User: A binder for this site faces a greasy surface made mostly of helices, broken by a few charged and polar side chains. It has to cover the nonpolar patches without burying polar groups that find no partner. The target is an Hpt domain-containing protein from Silvibacterium, possibly one domain of it, and the binder is a nanobody.
Target sequence: MTDPTAQEKIAQALRGIWISSRATLEERISVLTQAGQALAAGTLDDSLRQQAESAAHKLAGVLGTFGMPRGSALASQLEQALGNEKSNDRHAEVQQWLVELREEMAAQDRRCA
Starting binder: DVQLVESGGGLVHPGGSLRLSCAASGRVFSNFIAGWFRQAPGKDREFVAAILGAIPFTYYADSVQGRFTISRDNDKNSVYLQMNSLKPEDTAVYYCAAIEVKYPEFLLPFEVYWGRGTQVTVSS

Predicted complex (target, then binder):
């Protein structure tokens, strides 16, 4: 049986957790942005590819926990495209997914404001 | 469903330490936002600490920041609360919580699974 006062306190805590984690999440998205730019330029090296793969993997997990299945799915698609294949053919998809991922982040930011 | 069992409560003097444990069964704890809440007599249940994510993000109530540390052991499907520098105002029943945030994208639509609670008493 859910206590309405406890529900409100939990909601406040969830918003606080999102706000406090946001800088770290932005750092991870920044790594993906850099990798996407390098992919488009044909300059994505193995080091940045591995960093992007790791950042995307961590994003997929944590966004799923925050109840953001679309954000999590976008992060997983970025993980595959940036981590597993050397292909300039995918740079347009990566850019579109980054735009959509940032939209998901902004929507959650608004819900937590 | 997930079942949560807290342990580690007790009576300590001010300045003392306790370590609370919360073991989960039925579902994997790492798929939840895990947290600790507390309730003193006559007061509303209040947030203490939360942990989530693979490299864990942690978040603390201002009143416990720097004194309490939340941690997780995925192999034991457990969450812990290390409580140091305890004060009489920390006296409460401490509840472990597993919070499942539901789609659609409102944090308010969520399910919470609670443990039965463990008493912490800080007294001279």
């Amino acid at each position: 049986m859910t206590d309405p006062t406890a529900q409100e306190k939990i909601a406040q805590a969830l918003r606080g957790i999102w706000i406090s984690s946001r800088a770290t999440l932005e750092e991870r998205i920044s790594v993906l942005t850099q990798a996407g730019q390098a992919l488009a330029a044909g300059t994505l090296d193995d080091s940045l590819r591995q960093q992007a793969e790791s950042a995307a993997h961590k994003l997929a997990g944590v966004l799923g926990t925050f109840g953001m299945p679309r954000g999590s799915a976008l992060a997983s698609q970025l993980e595959q495209a940036l981590g597993n294949e050397k292909s300039n053919d995918r740079h347009a998809e990566v850019q579109q997914w980054l735009v959509e991922l940032r939209e998901e982040m902004a929507a959650q930011d608004r819900r937590c404001a | 469903d997930v079942q949560l069992v807290e342990s580690g409560g007790g009576l300590v003097h001010p300045g003392g330490s306790l370590r609370l444990s919360c073991a989960a069964s039925g579902r994997v704890f790492s798929n939840f936002i895990a947290g600790w809440f507390r309730q003193a007599p006559g007061k509303d249940r209040e947030f203490v600490a939360a942990i989530l994510g693979a490299i864990p993000f942690t978040y603390y109530a201002d009143s416990v920041q720097g004194r309490f540390t939340i941690s997780r052991d995925n192999d034991k499907n457990s969450v812990y609360l290390q409580m140091n520098s305890l004060k009489p105002e920390d006296t409460a029943v401490y509840y472990c919580a597993a919070i499942e945030v539901k789609y659609p994208e409102f944090l308010l639509p969520f399910e919470v699974y609670w443990g039965r609670g463990t008493q912490v008493t800080v007294s001279s």

Expert: Residues are counted straight along each chain, not by an antibody scheme. Both the structures and the verdicts on binding come from computation; none of it is measured. In the starting model, the binder's I33 (CDR1) and L52 (CDR2) lie against target residues such as L14, I17 and T65. CDR3 covers I10 and L14 with I99 and F110, while E105 forms a salt bridge with the target's R111. F37, F47 and W114 of the framework add nonpolar contacts.

User: Trial 1 changes two CDR2 positions. Does A50->Q + F57->D leave the binding affinity intact?

Expert: No, the predicted affinity drops sharply, so the template stays as it is. A50 sits against the target's I17, and F57 covers S21, T24, L25 and V62. The edited pair gives no reliable modelled complex, so there are no new contacts to compare. Putting a charge where F57 met nonpolar side chains is a likely cost, but the larger, polar Q50 may share the blame.

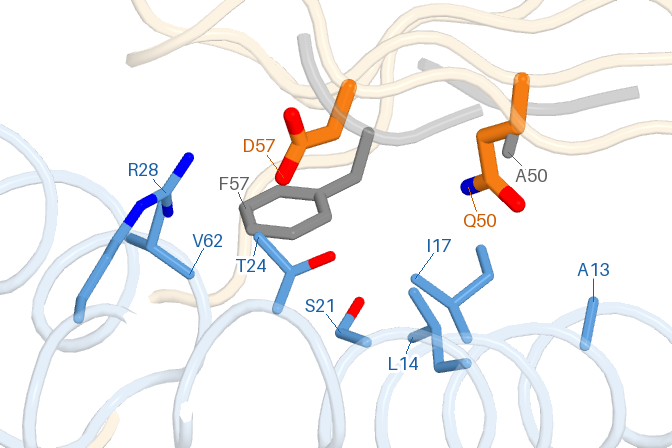
Close-up of A50->Q + F57->D, with the old side chains in gray, the new ones in orange and target residues including I17, S21, T24 and V62 in blue. Each close-up shows one of several predicted models, with close polar atoms joined by dashes; the text counts only contacts that most of the models share.

User: Trial 2 moves to CDR3. Would F106->L tighten or loosen the grip on the target?

Expert: Neither, by prediction, and the template is kept. F106 only grazes the target's R111, and L106 does the same. With so little contact at stake, swapping one nonpolar side chain for another probably changes little.

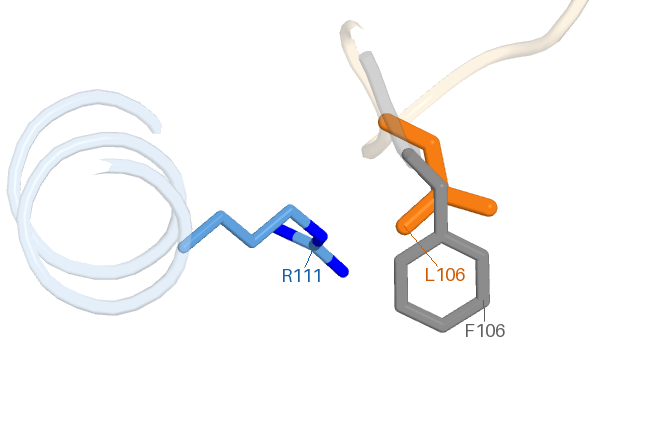
Close-up of F106->L beside the target's R111.

User: Trial 3 pairs CDR1 with CDR2. Could I33->G + G53->L give the binder a tighter hold?

Expert: No, a much looser hold is predicted, and neither edit is kept. I33 packs against the target's L14 and T65, whereas G53 has only a faint contact with V62. The edited complex can't be modelled with confidence. Losing the whole nonpolar side chain at 33 is a plausible reason, though L53 isn't tested alone.

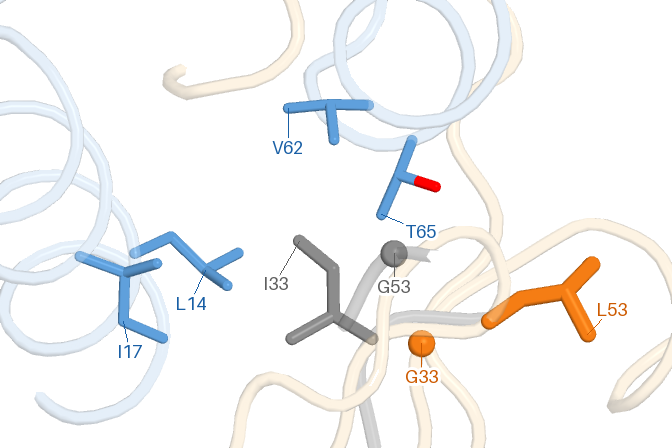
Close-up of I33->G + G53->L, with the target's L14, I17, V62 and T65.

User: Trial 4 returns to position 57 and adds one in CDR3. Does F57->V + L108->Q leave affinity intact?

Expert: No, the predicted affinity increases, and both edits go into the template. V57 rests on the target's S20 and S21, giving up the T24, L25 and V62 contacts of F57. L108 barely reached R15, and Q108 has no lasting contact. Nearby, I33 gains F66, A54 gains V62, and I55 trades K58 for T24. The smaller V57 may let its neighbors settle closer, but the trial doesn't separate the two edits.

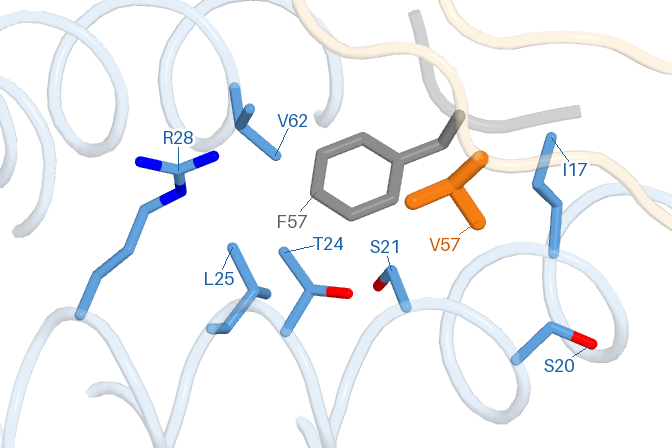
Close-up of F57->V, with target residues including S20, S21, T24, L25 and V62.

User: Trial 5 starts from that new template. Would I33->H + I55->V tighten or loosen the grip?

Expert: Loosen it, and by a wide margin in the predictions, so the template keeps both isoleucines. I33 now touches the target's L14, T65 and F66, and I55 touches T24 and V62. No dependable complex is predicted for the pair. A polar H33 is probably a poor match for that largely nonpolar pocket; V55 is the milder change, but its share is unknown.

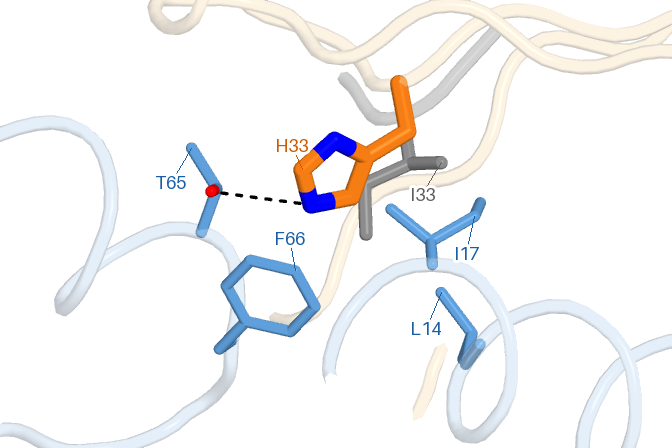
Close-up of I33->H, with the target's L14, I17, T65 and F66.

User: Trial 6 is a single edit in CDR3. Could F110->L give a tighter hold?

Expert: No, the hold is predicted to be looser, and F110 remains. F110 packs on the target's Q7, I10 and L14. L110 keeps I10 and L14, loses Q7 and picks up A11. That is nearly an even exchange, so the contacts don't really explain the loss.

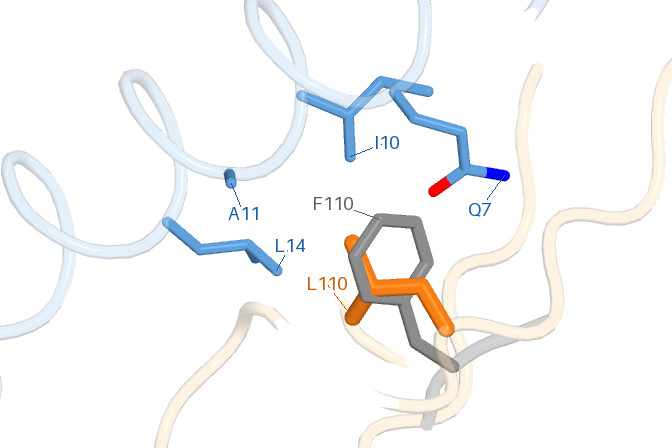
Close-up of F110->L, with the target's Q7, I10, A11 and L14.

User: Trial 7 tries another side chain there, alongside a change at 106. Does F106->N + F110->Y leave affinity intact?

Expert: Yes, it is predicted to stay about level, and the template doesn't change. Position 106 has no lasting contact before or after. Y110 still packs on the target's I10 and L14, and its side chain hydrogen-bonds to the backbone of Q7 where F110 had packed. Y keeps the aromatic ring, so the exchange may simply balance out.

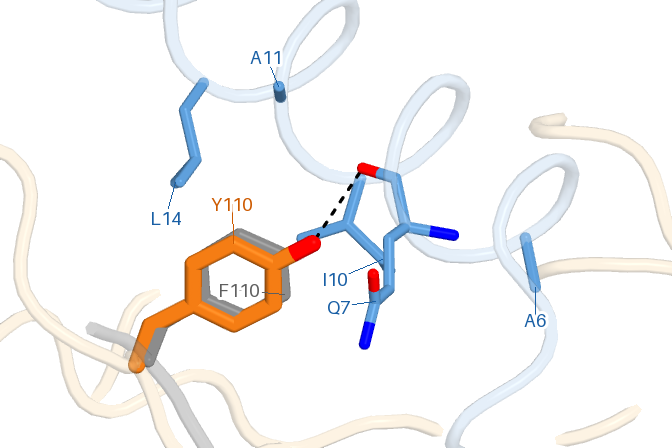
Close-up of F110->Y, with target residues including Q7, I10, A11 and L14.

User: In trial 8, would the CDR2 edit Y59->L tighten or loosen the grip?

Expert: Neither, as far as the predictions show, and Y59 stays. Both Y59 and L59 pack on the target's G16 and I17. Here a nonpolar surface seems to serve as well as an aromatic ring with a hydroxyl.

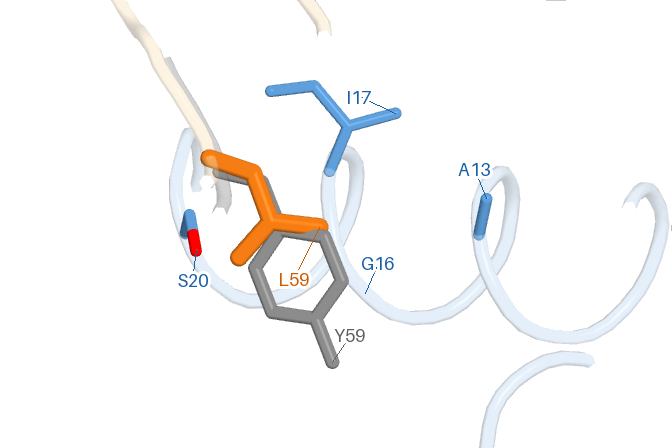
Close-up of Y59->L, with the target's A13, G16, I17 and S20.

User: Trial 9 brings Y110 back with a different partner. Could T58->I + F110->Y give a tighter hold?

Expert: No, a looser hold is predicted, and neither edit enters the template. T58 made only slight contact with the target's S20, and I58 makes none that lasts. Y110 now loses its contacts altogether. CDR2 shifts too: L52 swaps I17 for T65, A54 loses V62, and I33 in CDR1 loses F66. Since Y110 was tolerated beside N106, T58->I is the likelier culprit, but no trial tests it alone.

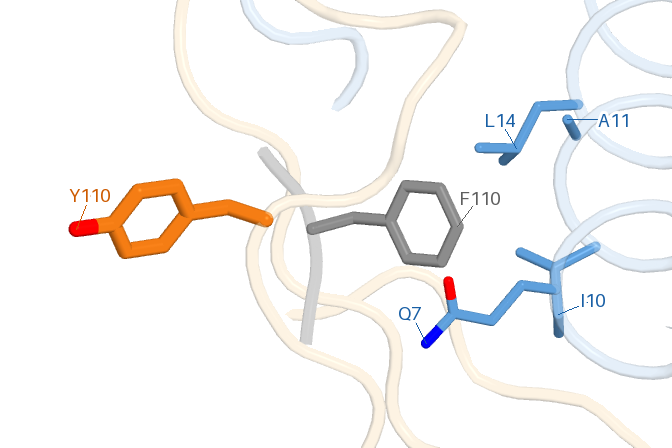
Close-up of F110->Y in the trial with T58->I, with the target's Q7, I10, A11 and L14.

User: Trial 10 makes one CDR2 edit. Does A54->L leave affinity intact?

Expert: No, affinity is predicted to rise, and L54 joins the template. A54 packs on the target's G61 and V62, while L54 is listed against G61 only. The contact list therefore doesn't account for the gain. L54 does offer more nonpolar surface than A54, which may help on this greasy stretch.

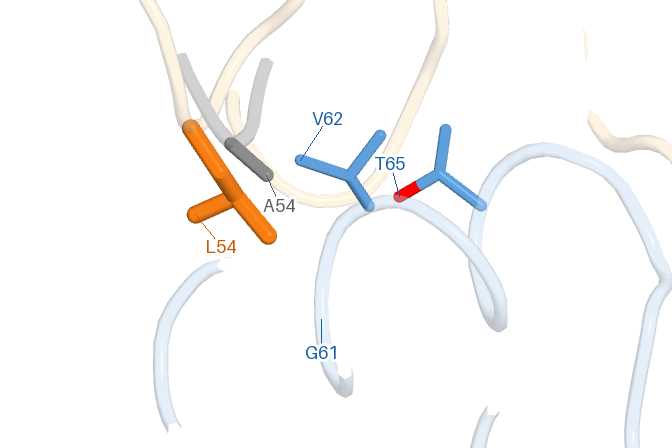
Close-up of A54->L, with the target's G61, V62 and T65.

User: Trial 11 enlarges one CDR2 side chain and trims another. Would L52->F + Y59->V tighten or loosen the grip?

Expert: Loosen it, with a large predicted loss, so L52 and Y59 stay. Oddly, F52 keeps the target's I17 and F66 and adds V62 and T65, while V59 holds on to G16 and I17. Away from the edits, W114 loses M1. More contacts accompany a much worse prediction, so the list doesn't explain it; the bulk of F52 may fit poorly, but the edits aren't separated.

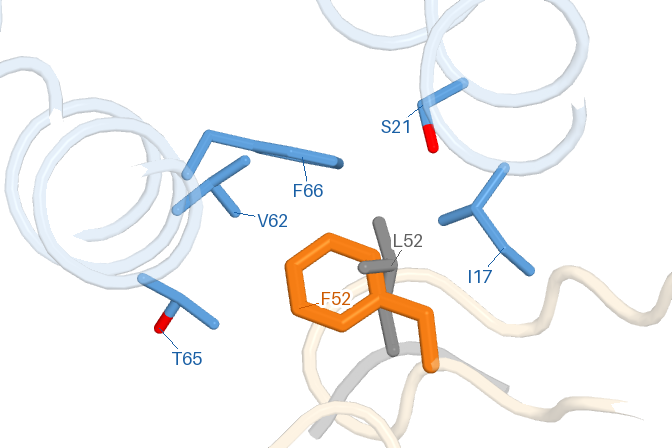
Close-up of L52->F, with the target's I17, S21, V62, T65 and F66.

User: Trial 12 goes to the CDR3 residue Y103. Could Y103->S give a tighter hold?

Expert: No, the predicted hold stays similar, and Y103 is retained. Y103 packs on the target's P69, while the small S103 only brushes F66 and G67. The aromatic ring apparently contributes little here.

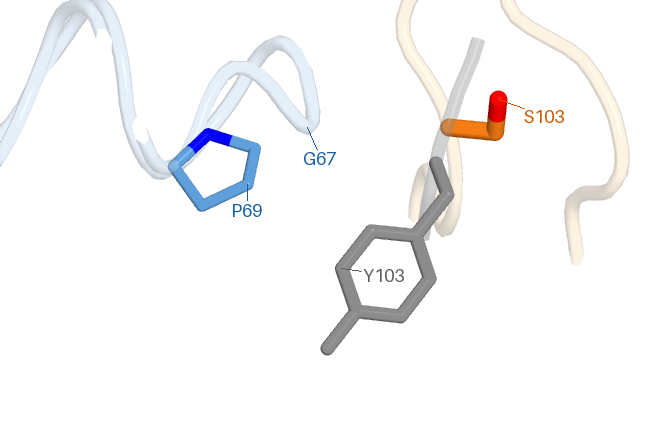
Close-up of Y103->S, with the target's G67 and P69.

User: Next to it, trial 13 replaces a proline. Does P104->Q leave affinity intact?

Expert: Yes, it is predicted to be about the same, and P104 stays. P104 packs on the target's R111. Q104 keeps that contact, adds G67 and M68, and gains hydrogen bonds to Q108 and R111, plus one between its backbone and that of G67. Those new bonds may do little more than replace bonds to water.

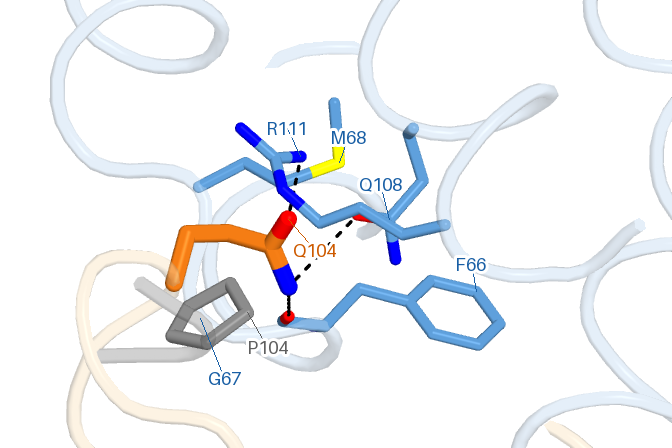
Close-up of P104->Q, with the target's F66, G67, M68, Q108 and R111.

User: Trial 14 tests position 50 alone. Would A50->G tighten or loosen the grip?

Expert: Loosen it, according to the predictions, so A50 stays. Both versions touch the target's I17 only lightly. The differences lie elsewhere: I33 loses I17, D44 loses T5 and W114 loses M1. G50 may make the strand more flexible and unsettle its neighbors.

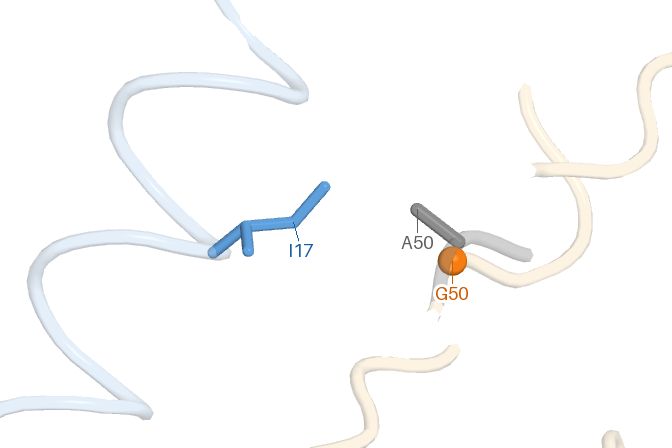
Close-up of A50->G beside the target's I17.

User: Trial 15 alters two positions already edited in the template. Could L54->M + V57->F give a tighter hold?

Expert: No, the hold is predicted to be looser, and L54 and V57 remain. M54 keeps the target's G61 and adds V62. F57 keeps S20 and S21 but loses T24, while I33 and L52 both lose I17. The bulkier F57 may push its neighbors off I17, though M54 could contribute.

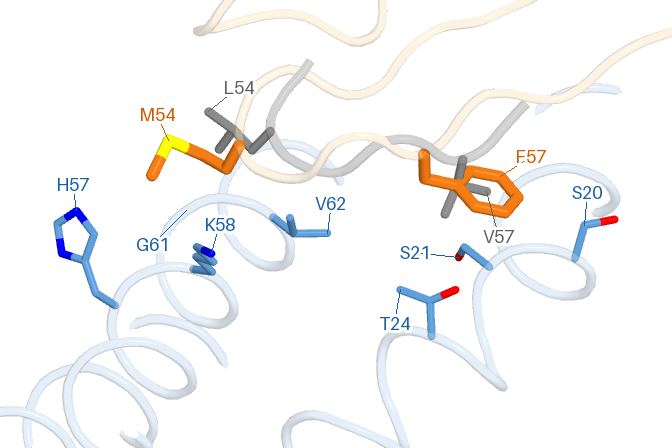
Close-up of L54->M + V57->F, with target residues including S20, S21, T24, G61 and V62.

User: Trial 16 edits two CDR3 residues. Does I99->L + F110->Q leave affinity intact?

Expert: No, it is predicted to increase, and both edits are carried forward. L99 keeps the target's L14 but drops I10. Q110 merely skims I10 and L14, where F110 packed on Q7, I10, A11 and L14. In return, L107 gains E8 and A11. A less greasy Q110 may leave L107 room to pack, but this trial alone can't divide the credit.

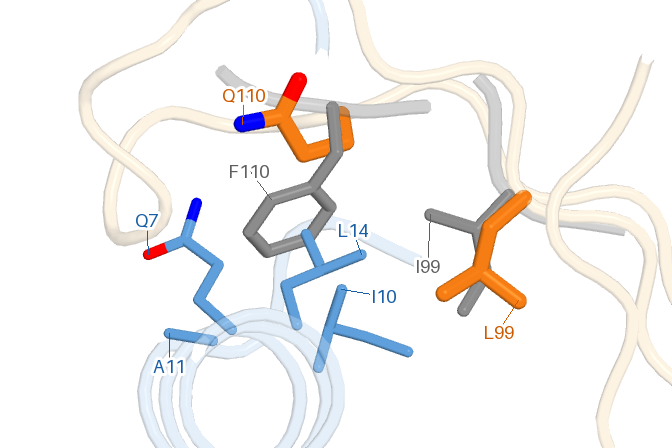
Close-up of I99->L + F110->Q, with the target's Q7, I10, A11 and L14.

User: Trial 17 reverses half of that. Would Q110->F tighten or loosen the grip?

Expert: Loosen it, with a large predicted drop, so Q110 stays. F110 recovers its packing on the target's Q7, I10 and L14. Meanwhile P104 loses its backbone hydrogen bond to Q108 and its packing on R111, and F106 loses A11. The bulky ring probably costs more among its CDR3 neighbors than it earns directly. With L99 in place, Q110 is clearly favored over F110.

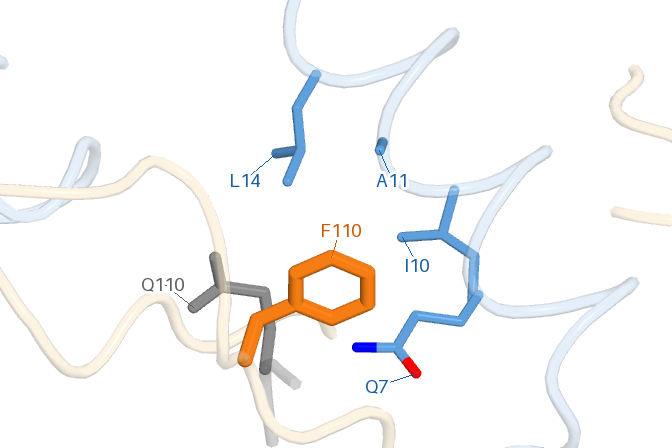
Close-up of Q110->F, with the target's Q7, I10, A11 and L14.

User: Trial 18 reverses the other half. Could L99->I give a tighter hold?

Expert: No, the predicted hold stays similar, and L99 is kept. I99 regains the target's I10 beside L14, I33 regains L14, and F37 picks up K9, yet the prediction hardly moves. The two side chains are equal in size and both nonpolar, so either seems to suit. That makes Q110 the likelier source of the gain in trial 16.

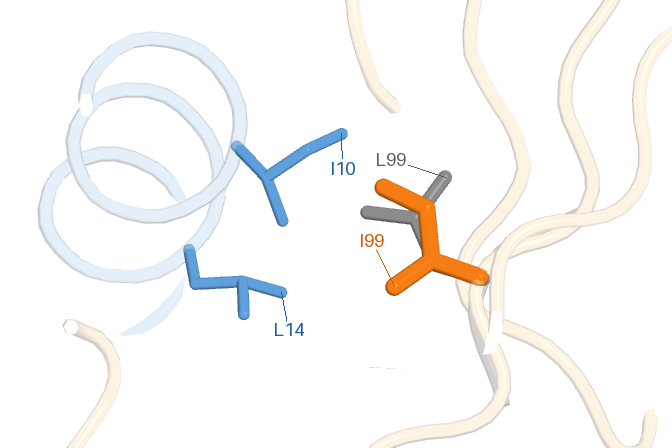
Close-up of L99->I, with the target's I10 and L14.

User: Which design comes out best overall?

Expert: The template from trial 16, which carries F57->V, L108->Q, A54->L, I99->L and F110->Q. It is predicted to bind far better than the start, and its modelled interface is confident, though real binding remains untested.
Final binder: DVQLVESGGGLVHPGGSLRLSCAASGRVFSNFIAGWFRQAPGKDREFVAAILGLIPVTYYADSVQGRFTISRDNDKNSVYLQMNSLKPEDTAVYYCAALEVKYPEFLQPQEVYWGRGTQVTVSS

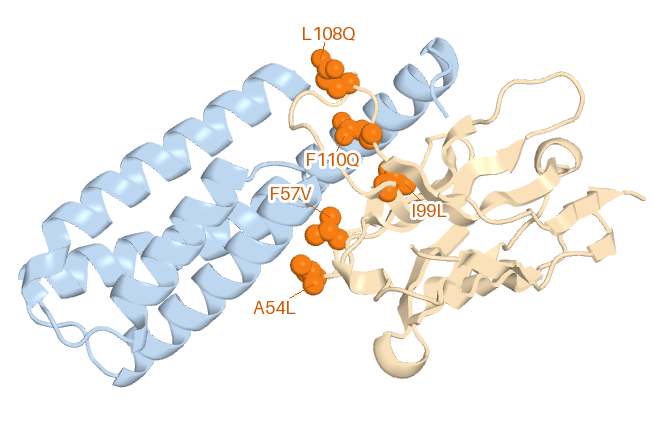
The whole final complex, with the target in pale blue, the binder in pale orange and the side chains that differ from the start as orange spheres.

User: What does this target want from a binder?

Expert: The predictions favor a nonpolar core in CDR1 and CDR2. I33 meets the target's I17, T65 and F66, and both G33 and H33 come with large losses, each alongside a second edit. L52 covers I17 and F66; F52 fares badly, but only together with V59. Position 59 accepts Y or L against G16 and I17.

Size matters around them. A50 is best left small but not reduced to G, and Q50 appears only in a failed pair. L54 is favored over A54 near G61 and V62. At 57, a compact V looks better than F, and D looks risky, though every test there involved a second edit.

In CDR3, L or I at 99 suits L14. Q110 is favored over F110, perhaps because it leaves room for L107 on E8 and A11 and for P104 near Q108 and R111. Positions 103 and 104 tolerate change. So did 106 in earlier templates, but F106 packs on A11, L14 and F66 in the final model, where it hasn't been retested.

What to avoid, then, is polar or missing side chains at 33, a charge at 57, and bulk that crowds its neighbors. A longer contact list isn't a reliable guide either: F52 and F110 both gain contacts in trials where the prediction gets much worse.